Designing an antibody against ribosomal protein uL24

A leucine flanked by two lysines on one side and two acidic residues on the other is the most distinctive residue of this site, a hydrophobic foothold amid charges. It belongs to the target, bacterial large ribosomal subunit protein uL24.

Target sequence: MAGSWLLKKDDIVMVMKGRERGKKGKVLAFYPDQDSITVEKLNLYKRHMKPSGQNKGGIVEKEGKIHYSNVLLVCDKCGKGVRVKSKKLEDGSRVRVCRKCGDAIDKI

The binder is an antibody Fv, which starts as: VH: EVQLVESGAEVKKPGSSVKVSCKASGGTSYLIFISWVRQAPGQGLEWMGRILVDEGATRYAQKFQGRVTITADESTSTAYMELSSLRSEDTAVYYCARQYVTRTHTELRYWGQGTTVTVSS VL: QSALTQPASVSGSLGQSVTISCTGTSSDIGRYYSVSWYQQHPGKAPNLMIYDSNRPSGVSNRFSGSKSGNTASLTISGLQAEDEADYYCSSNKLASGWVFGGGTKLTVL

Predicted complex (target, then binder):
Amino acid sequence: MAGSWLLKKDDIVMVMKGRERGKKGKVLAFYPDQDSITVEKLNLYKRHMKPSGQNKGGIVEKEGKIHYSNVLLVCDKCGKGVRVKSKKLEDGSRVRVCRKCGDAIDKI
Amino acid sequence: EVQLVESGAEVKKPGSSVKVSCKASGGTSYLIFISWVRQAPGQGLEWMGRILVDEGATRYAQKFQGRVTITADESTSTAYMELSSLRSEDTAVYYCARQYVTRTHTELRYWGQGTTVTVSS
Amino acid sequence: QSALTQPASVSGSLGQSVTISCTGTSSDIGRYYSVSWYQQHPGKAPNLMIYDSNRPSGVSNRFSGSKSGNTASLTISGLQAEDEADYYCSSNKLASGWVFGGGTKLTVL
């Protein structure tokens, strides 16, 4: 079972659908109400920033939301987006395991 | 509570293969790694490889890559180590060991009794 | 050639303390790798004595472990006759697997 509940901030993911398909990036933020995440430097859009204080404002690029069903965790060994499963450790905590190669995504 | 029981001693000719089994019992349904470690007479311990039992994922030491095959049968909780193209230098006791894994440490906590493999011409 | 270097032998008298060293490169025993110590009596399987600085249940508090830099140490205090055995250090190199030291024969005088 793979889904947004297995993703963490700073995970490396691969986009599996859309214009960013095949690109990798780091997860920046979660938007649970929209089942979405933002991924560093992907799905960029231009946003007008209003002047405030010493900030002159202008047009900046921001990461747009990507639905979590459109990304997979990257396995370092496999070098690509993979599905994972959660496995219980001896201390009761859980680790994410690559379904393709069987190695842990988390260092253990 | 965890026990590992290995198959019996083997005498083999050079050039043949040996397959040693390791049946695990006790414990819980946690992440289960079984490692294989050998020890030639009068020599030290040498890690050969490991398997994650329910995924079948393997890793092998460079020295044994190409000659060792580690497999598992999750339904019987048994791991297997097969070493091919046997030479006299492969005469050793072959141990299986289960890794005990937490977020902060991992060690080879549980050991089988060892399987003596003798390769003689 | 073991990746981890241990003295071939050490000795001590009953009641004394001894320390067995285990040294490697940062790539074999660096700060991120767990180190374990195993005791092996003749004809028996290795027995886990120390993992990092912890003892498994049933292991005497006479055994302690530490690591500084690229050197791990096993200290056995209050030596007893049954402590006479071979001792191996090992390092878990994560995805690269395990490496063992060459072993140290402890003789109790």

Numbering runs sequentially along each chain rather than following an antibody scheme. All structures and binding effects here are computed predictions, not experimental findings. Each mutant is made from the parent sequence, the best design so far, and its mutations carry forward only if it improves on that parent.

Is there any binding penalty from heavy-chain R103D with light-chain L94W? Yes, a large one is predicted. Heavy-chain R103, in CDR-H3, hydrogen-bonds to target D91 and the backbone of target R94, while light-chain L94 only grazes target I108. An aspartate near target D91 may be repelled, but the mutant cannot be placed reliably, and the bulky tryptophan may also matter.

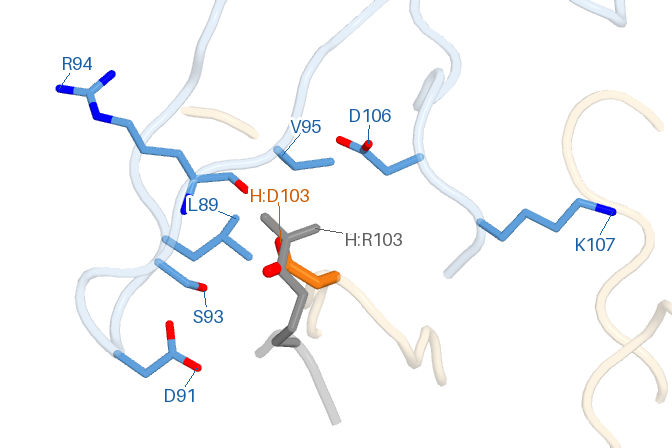
Heavy-chain R103D near target D91, R94 and D106, with the old side chain gray, the new one orange and target residues blue. The close-ups each come from a single predicted structure, whose polar contacts are dashed; the description keeps to bonds found in a majority of the models.

Do heavy-chain L52G, D54E and R59W strengthen binding? No, modelled binding gets weaker. In the parent's CDR-H2, L52 rests on target G102, D54 pairs with target K87, and R59 pairs with target D103. The mutant's geometry is uncertain, but lost packing and a lost salt bridge could outweigh any relief from removing a positive charge beside target K77.

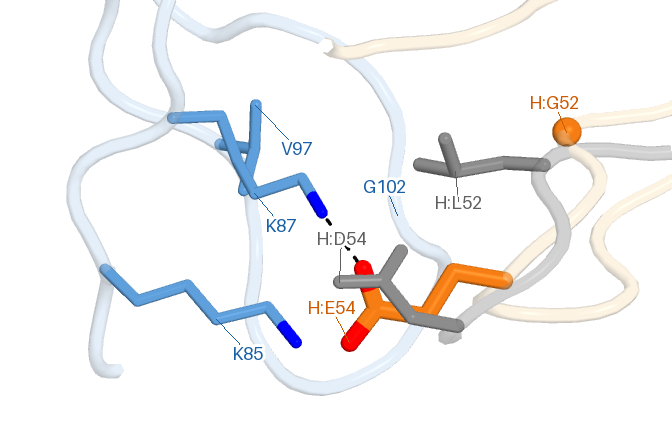
Heavy-chain D54E and L52G near target K85, K87 and G102.

Is the version with heavy-chain R50N, T102I and R103W a better binder than the parent sequence? No, it is predicted to be far poorer. Heavy-chain R50 forms a salt bridge with target D103, and heavy-chain T102 and R103 both meet target D91. No dependable structure emerges, though removing two arginines probably suits these acidic partners badly.

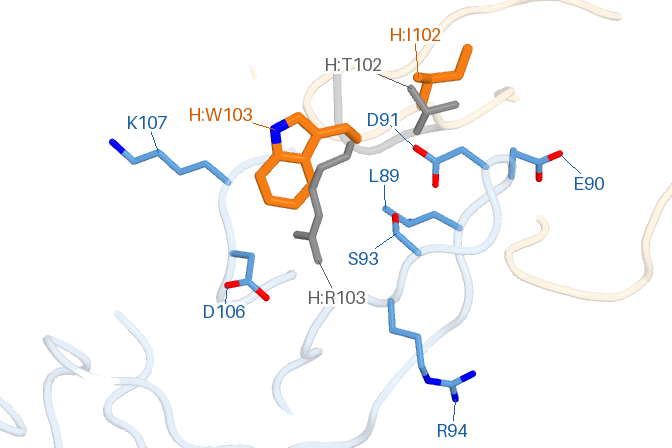
Heavy-chain R103W and T102I, overlaid on the parent's pose, near target E90, D91 and R94.

Are heavy-chain R50N and T58D together positive, negative or null for affinity? Most likely negative, by the prediction. Asparagine cannot keep the salt bridge to target D103, and heavy-chain T58, which has no stable contact here, becomes an acid. Both changes make CDR-H2 more negative, a plausible cost, although the new contacts are unresolved.

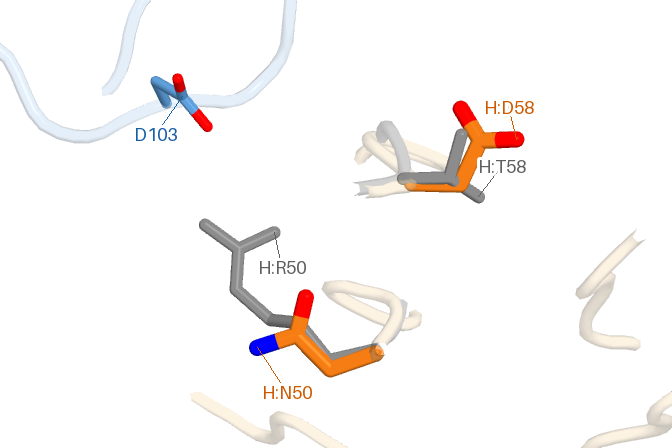
Heavy-chain R50N and T58D, overlaid on the parent's pose, near target D103.

Do heavy-chain Y30K, Y100N and R103D carry a binding penalty? Yes, the computed penalty is large. Heavy-chain Y30 lies along target K88, L89 and E90, and heavy-chain Y100 also covers that glutamate. With no trustworthy placement, the suspects include two lost rings, a lysine near target K88 and an aspartate near target D91.

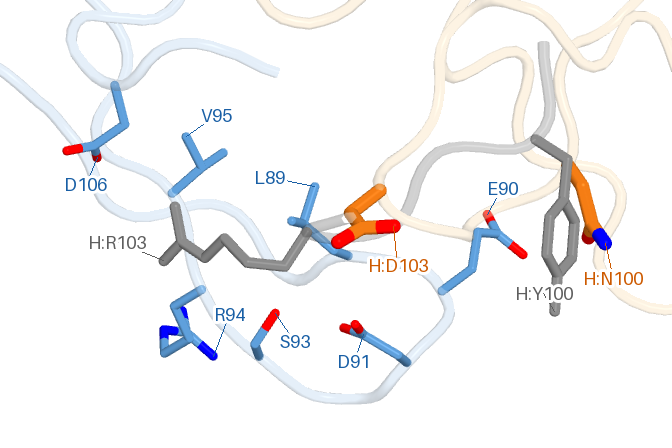
Heavy-chain R103D and Y100N, overlaid on the parent's pose, near target E90, D91 and R94.

Does pairing heavy-chain Y100N with R103Y strengthen binding? No, binding is expected to be much weaker. The original residues hold target E90, D91 and R94, and where their replacements sit is unclear. This loss comes without any added acid, suggesting that what the original side chains supply matters in itself.

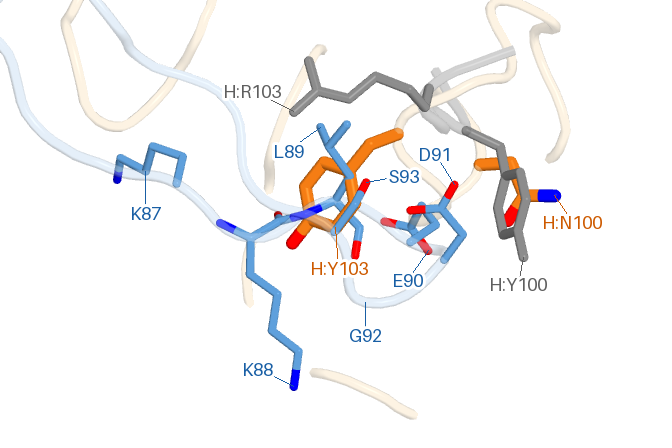
Heavy-chain R103Y and Y100N, overlaid on the parent's pose, near target L89, E90 and D91.

Do heavy-chain V101R and R103T make a better binder? No, a poorer one is predicted. Heavy-chain V101 touches target L89 and I108 and shares a backbone hydrogen bond with target E90. A long, charged arginine probably fits that hydrophobic spot poorly, but the pose is uncertain and heavy-chain R103 is lost too.

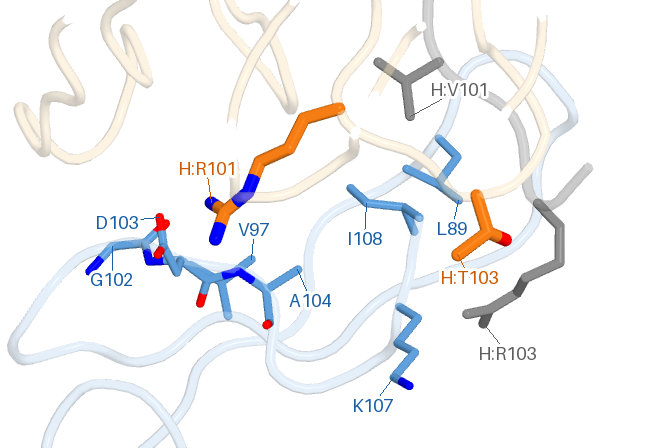
Heavy-chain R103T and V101R, overlaid on the parent's pose, near target L89, D103 and I108.

How do heavy-chain D54Q and T102K rate for affinity? The predicted effect is most likely negative. Glutamine removes the charge that pairs with target K87. Lysine might seem a good replacement for a threonine lying against target D91, but the mutant has no reliable structure to support such a pairing.

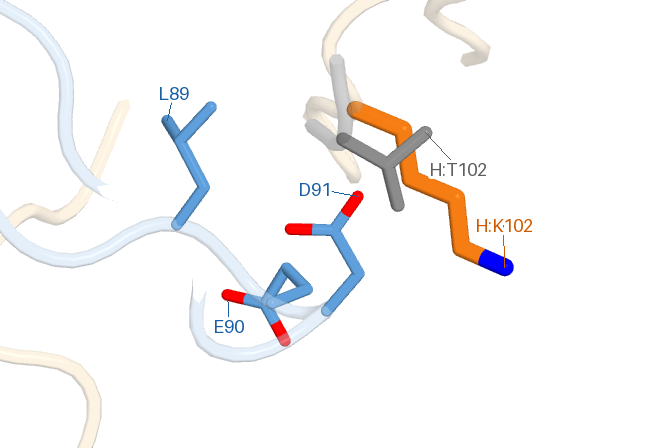
Heavy-chain T102K, overlaid on the parent's pose, near target L89, E90 and D91.

Is there a binding cost to heavy-chain Y100H with light-chain L94V? Yes, a cost is predicted. The tyrosine sits against target E90, and the leucine just reaches target I108. Both replacements are smaller and may cover less of the target, though their contacts cannot be assigned.

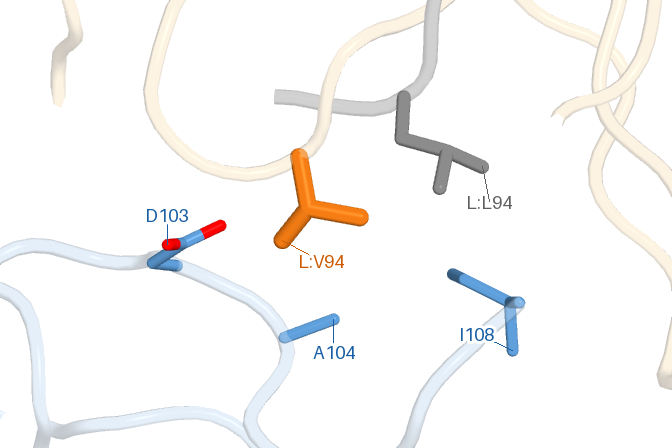
Light-chain L94V near target D103, A104 and I108.

Does heavy-chain Y30V with light-chain Y32G strengthen binding? Yes, modelled binding strengthens, and this mutant becomes the parent sequence. In CDR-H1, valine keeps the contact with target K88 but gives up target L89 and E90. In CDR-L1, glycine brushes target I108 where tyrosine had no lasting contact, and elsewhere heavy-chain R103 gains packing against target S93. Smaller side chains may let the loops settle differently, but the contacts do not clearly explain the gain.

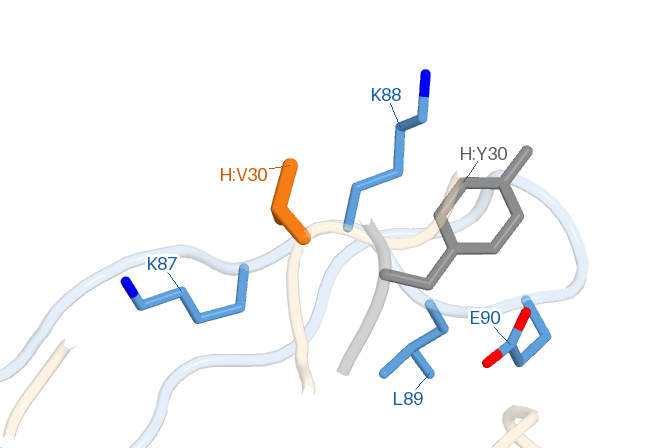
Heavy-chain Y30V near target K88, L89 and E90.

Is the mutant with heavy-chain R50K and Y100H a better binder than this parent? No, it is computed to be poorer. Here heavy-chain R50 hydrogen-bonds to the backbone of target C101, lies against target G102 and pairs with target D103. Lysine holds none of these, whereas the histidine still meets target E90. This suggests that arginine's reach and branched, hydrogen-bonding tip matter beyond its charge, though the histidine may share the blame.

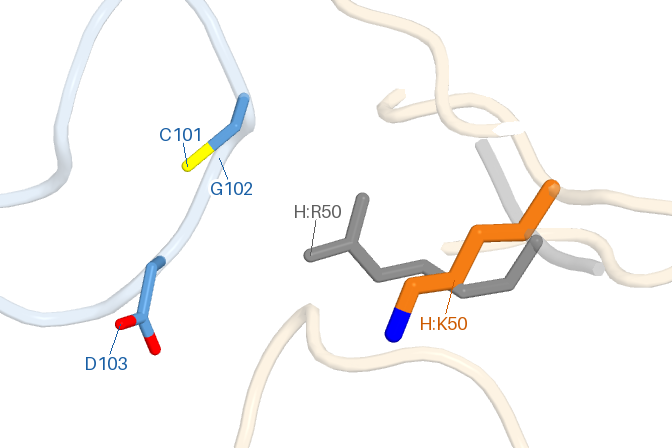
Heavy-chain R50K near target C101, G102 and D103.

Are heavy-chain S29T and L31I with light-chain I29M positive, negative or null for affinity? Most likely positive, by the prediction, and all three join the parent sequence. Like the leucine, heavy-chain I31 contacts target K87 and L89 and bonds backbone to backbone with target K88. The threonine drops serine's contact with target E90, and light-chain position 29 stays off the target. Meanwhile heavy-chain V30 gains target L89 and E90, and heavy-chain R59 adds packing against target D103, so the benefit may be indirect.

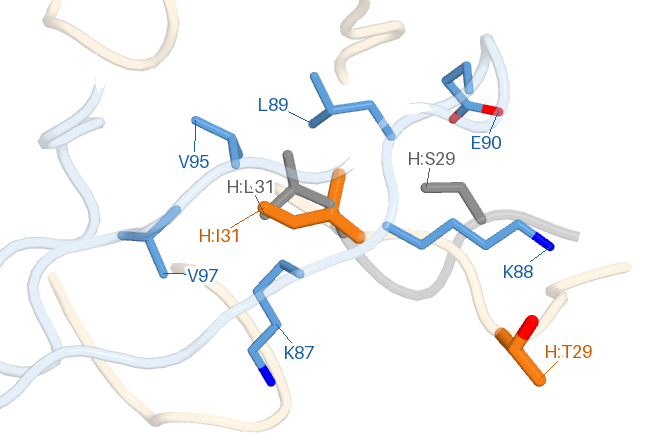
Heavy-chain L31I and S29T near target K87, K88, L89 and E90.

Is there any penalty from heavy-chain I31Y, Q99R and Y100H? Yes, predicted binding falls sharply. The isoleucine fits against target K87 and L89, while heavy-chain Y100 and, faintly, Q99 meet target E90. A tyrosine at heavy-chain position 31 may be too bulky to preserve the backbone bond to target K88, but no settled pose confirms this.

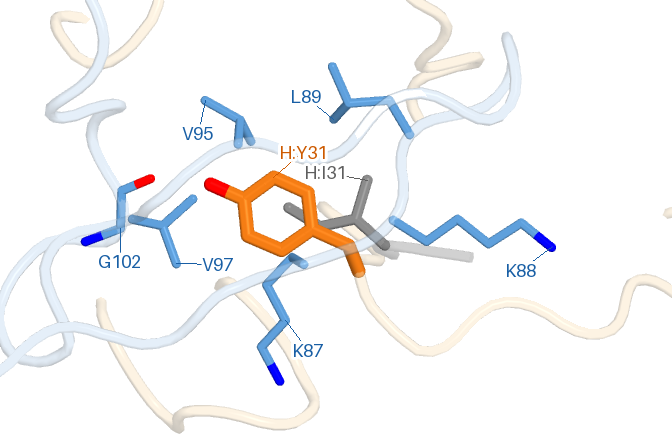
Heavy-chain I31Y, overlaid on the parent's pose, near target K87, K88 and L89.

Do heavy-chain E55Q and A57W strengthen binding? No, it is expected to weaken greatly. Heavy-chain E55 forms salt bridges with target K87 and R99, and heavy-chain A57 tucks against target C101. Neutral glutamine cannot replace those bridges, and tryptophan may crowd the target loop, although the resulting arrangement is unclear.

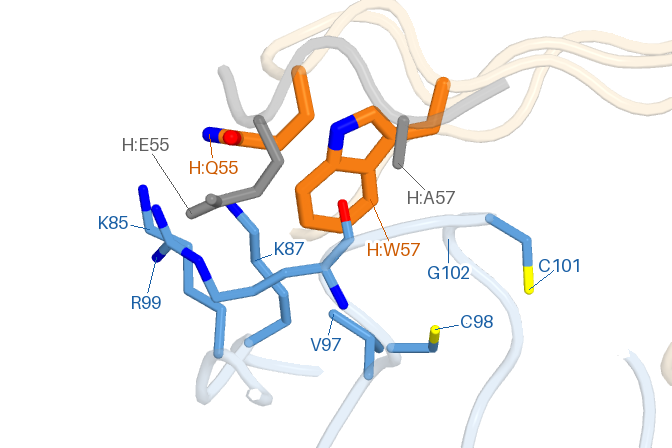
Heavy-chain A57W and E55Q near target K87, R99 and C101.

Does heavy-chain Y100R with light-chain A95L and G97P give a better binder? No, it is predicted to be on par with the parent sequence, which stays. Arginine lies against target E90 as tyrosine did. In CDR-L3, leucine keeps alanine's contact with target D103 and adds target A104, while position 97 makes no steady contact either way. The changes may each be minor, or they may cancel.

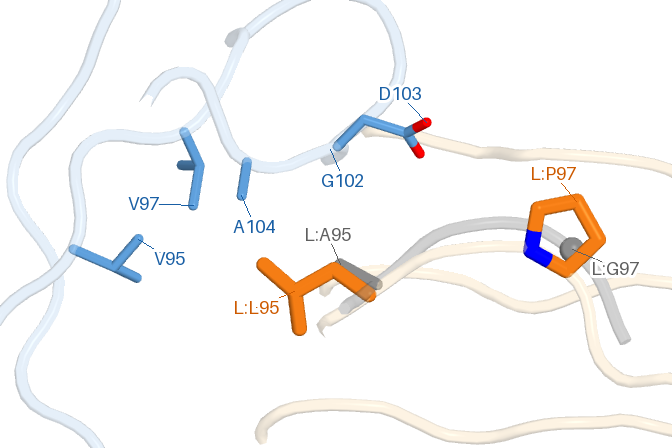
Light-chain A95L and G97P near target G102, D103 and A104.

How do heavy-chain V30R and A57D rate for affinity? Most likely strongly negative, as modelled. The valine spans target K88, L89 and E90, and the alanine adjoins target C101. Placing charges at two small nonpolar contacts may be costly, especially an arginine beside target K88, but the mutant's position is too uncertain to tell.

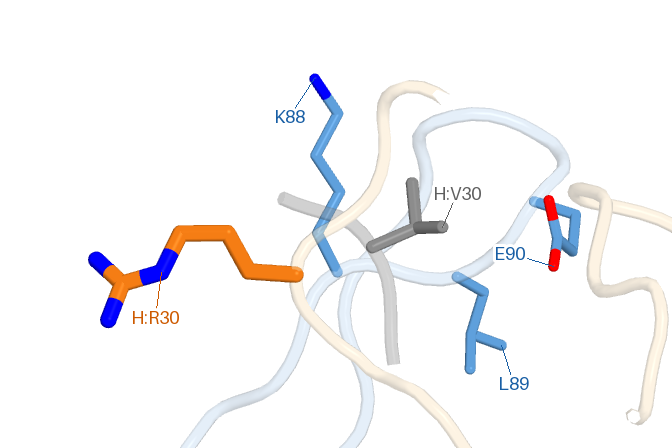
Heavy-chain V30R, overlaid on the parent's pose, near target K88, L89 and E90.

Is there any binding penalty from heavy-chain T104R with light-chain A95L? None; the prediction is a gain, and both mutations are kept. The leucine again covers target D103 and A104, while neither residue at heavy-chain position 104 steadily touches the target. Heavy-chain T58 gains a backbone hydrogen bond with target K100, and heavy-chain V30 loses target K88. The added packing may help, but the same leucine appears in a mutant with no net gain, so neither mutation earns sole credit.

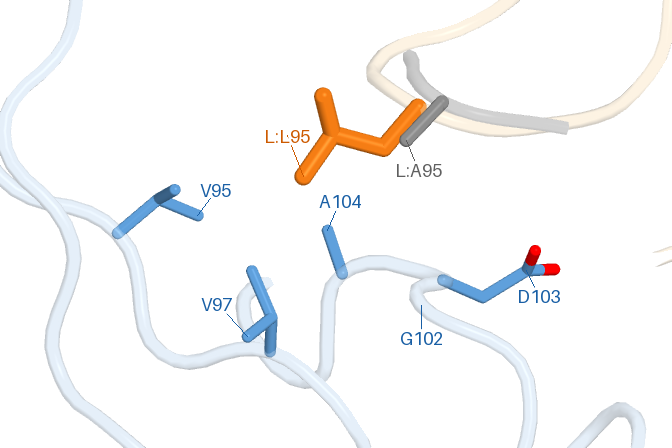
Light-chain A95L near target V95, D103 and A104.

This last mutant is the best design overall, carrying heavy-chain S29T, Y30V, L31I and T104R and light-chain I29M, Y32G and A95L. It is predicted to bind far better than the start, with moderate confidence in the modelled interface.

Final sequence: VH: EVQLVESGAEVKKPGSSVKVSCKASGGTTVIIFISWVRQAPGQGLEWMGRILVDEGATRYAQKFQGRVTITADESTSTAYMELSSLRSEDTAVYYCARQYVTRRHTELRYWGQGTTVTVSS VL: QSALTQPASVSGSLGQSVTISCTGTSSDMGRGYSVSWYQQHPGKAPNLMIYDSNRPSGVSNRFSGSKSGNTASLTISGLQAEDEADYYCSSNKLLSGWVFGGGTKLTVL

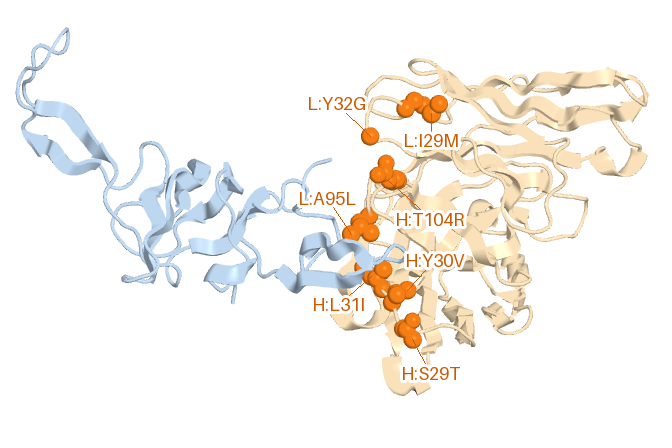
The whole final complex, with the target pale blue, the binder pale orange and side chains that differ from the start as orange spheres.

The predictions favor a binder that grips the target around L89 with medium-sized aliphatic side chains. Heavy-chain I31 and V101 both touch that leucine and form backbone hydrogen bonds with target K88 and E90, respectively. Heavy-chain V30, Y100 and T102 cover target E90, and light-chain L94 and L95 add nonpolar packing around target A104.

Around this core, the predictions favor matched charges. Heavy-chain D54 and E55 face target K87, with the glutamate also reaching target R99. Heavy-chain R50 and R59 face target D103, and heavy-chain R103 pairs with target D106 while hydrogen-bonding to target D91 and R94.

They disfavor replacing heavy-chain R103, swapping heavy-chain R50 even for lysine, neutralizing the CDR-H2 acids, putting positive charge at heavy-chain 30 or 101, a large ring at heavy-chain 31, or bulk or an acid at heavy-chain 57. Mutants with asparagine or histidine at heavy-chain 100 also fare worse. Because every mutant combines mutations, these preferences for single positions remain inferences.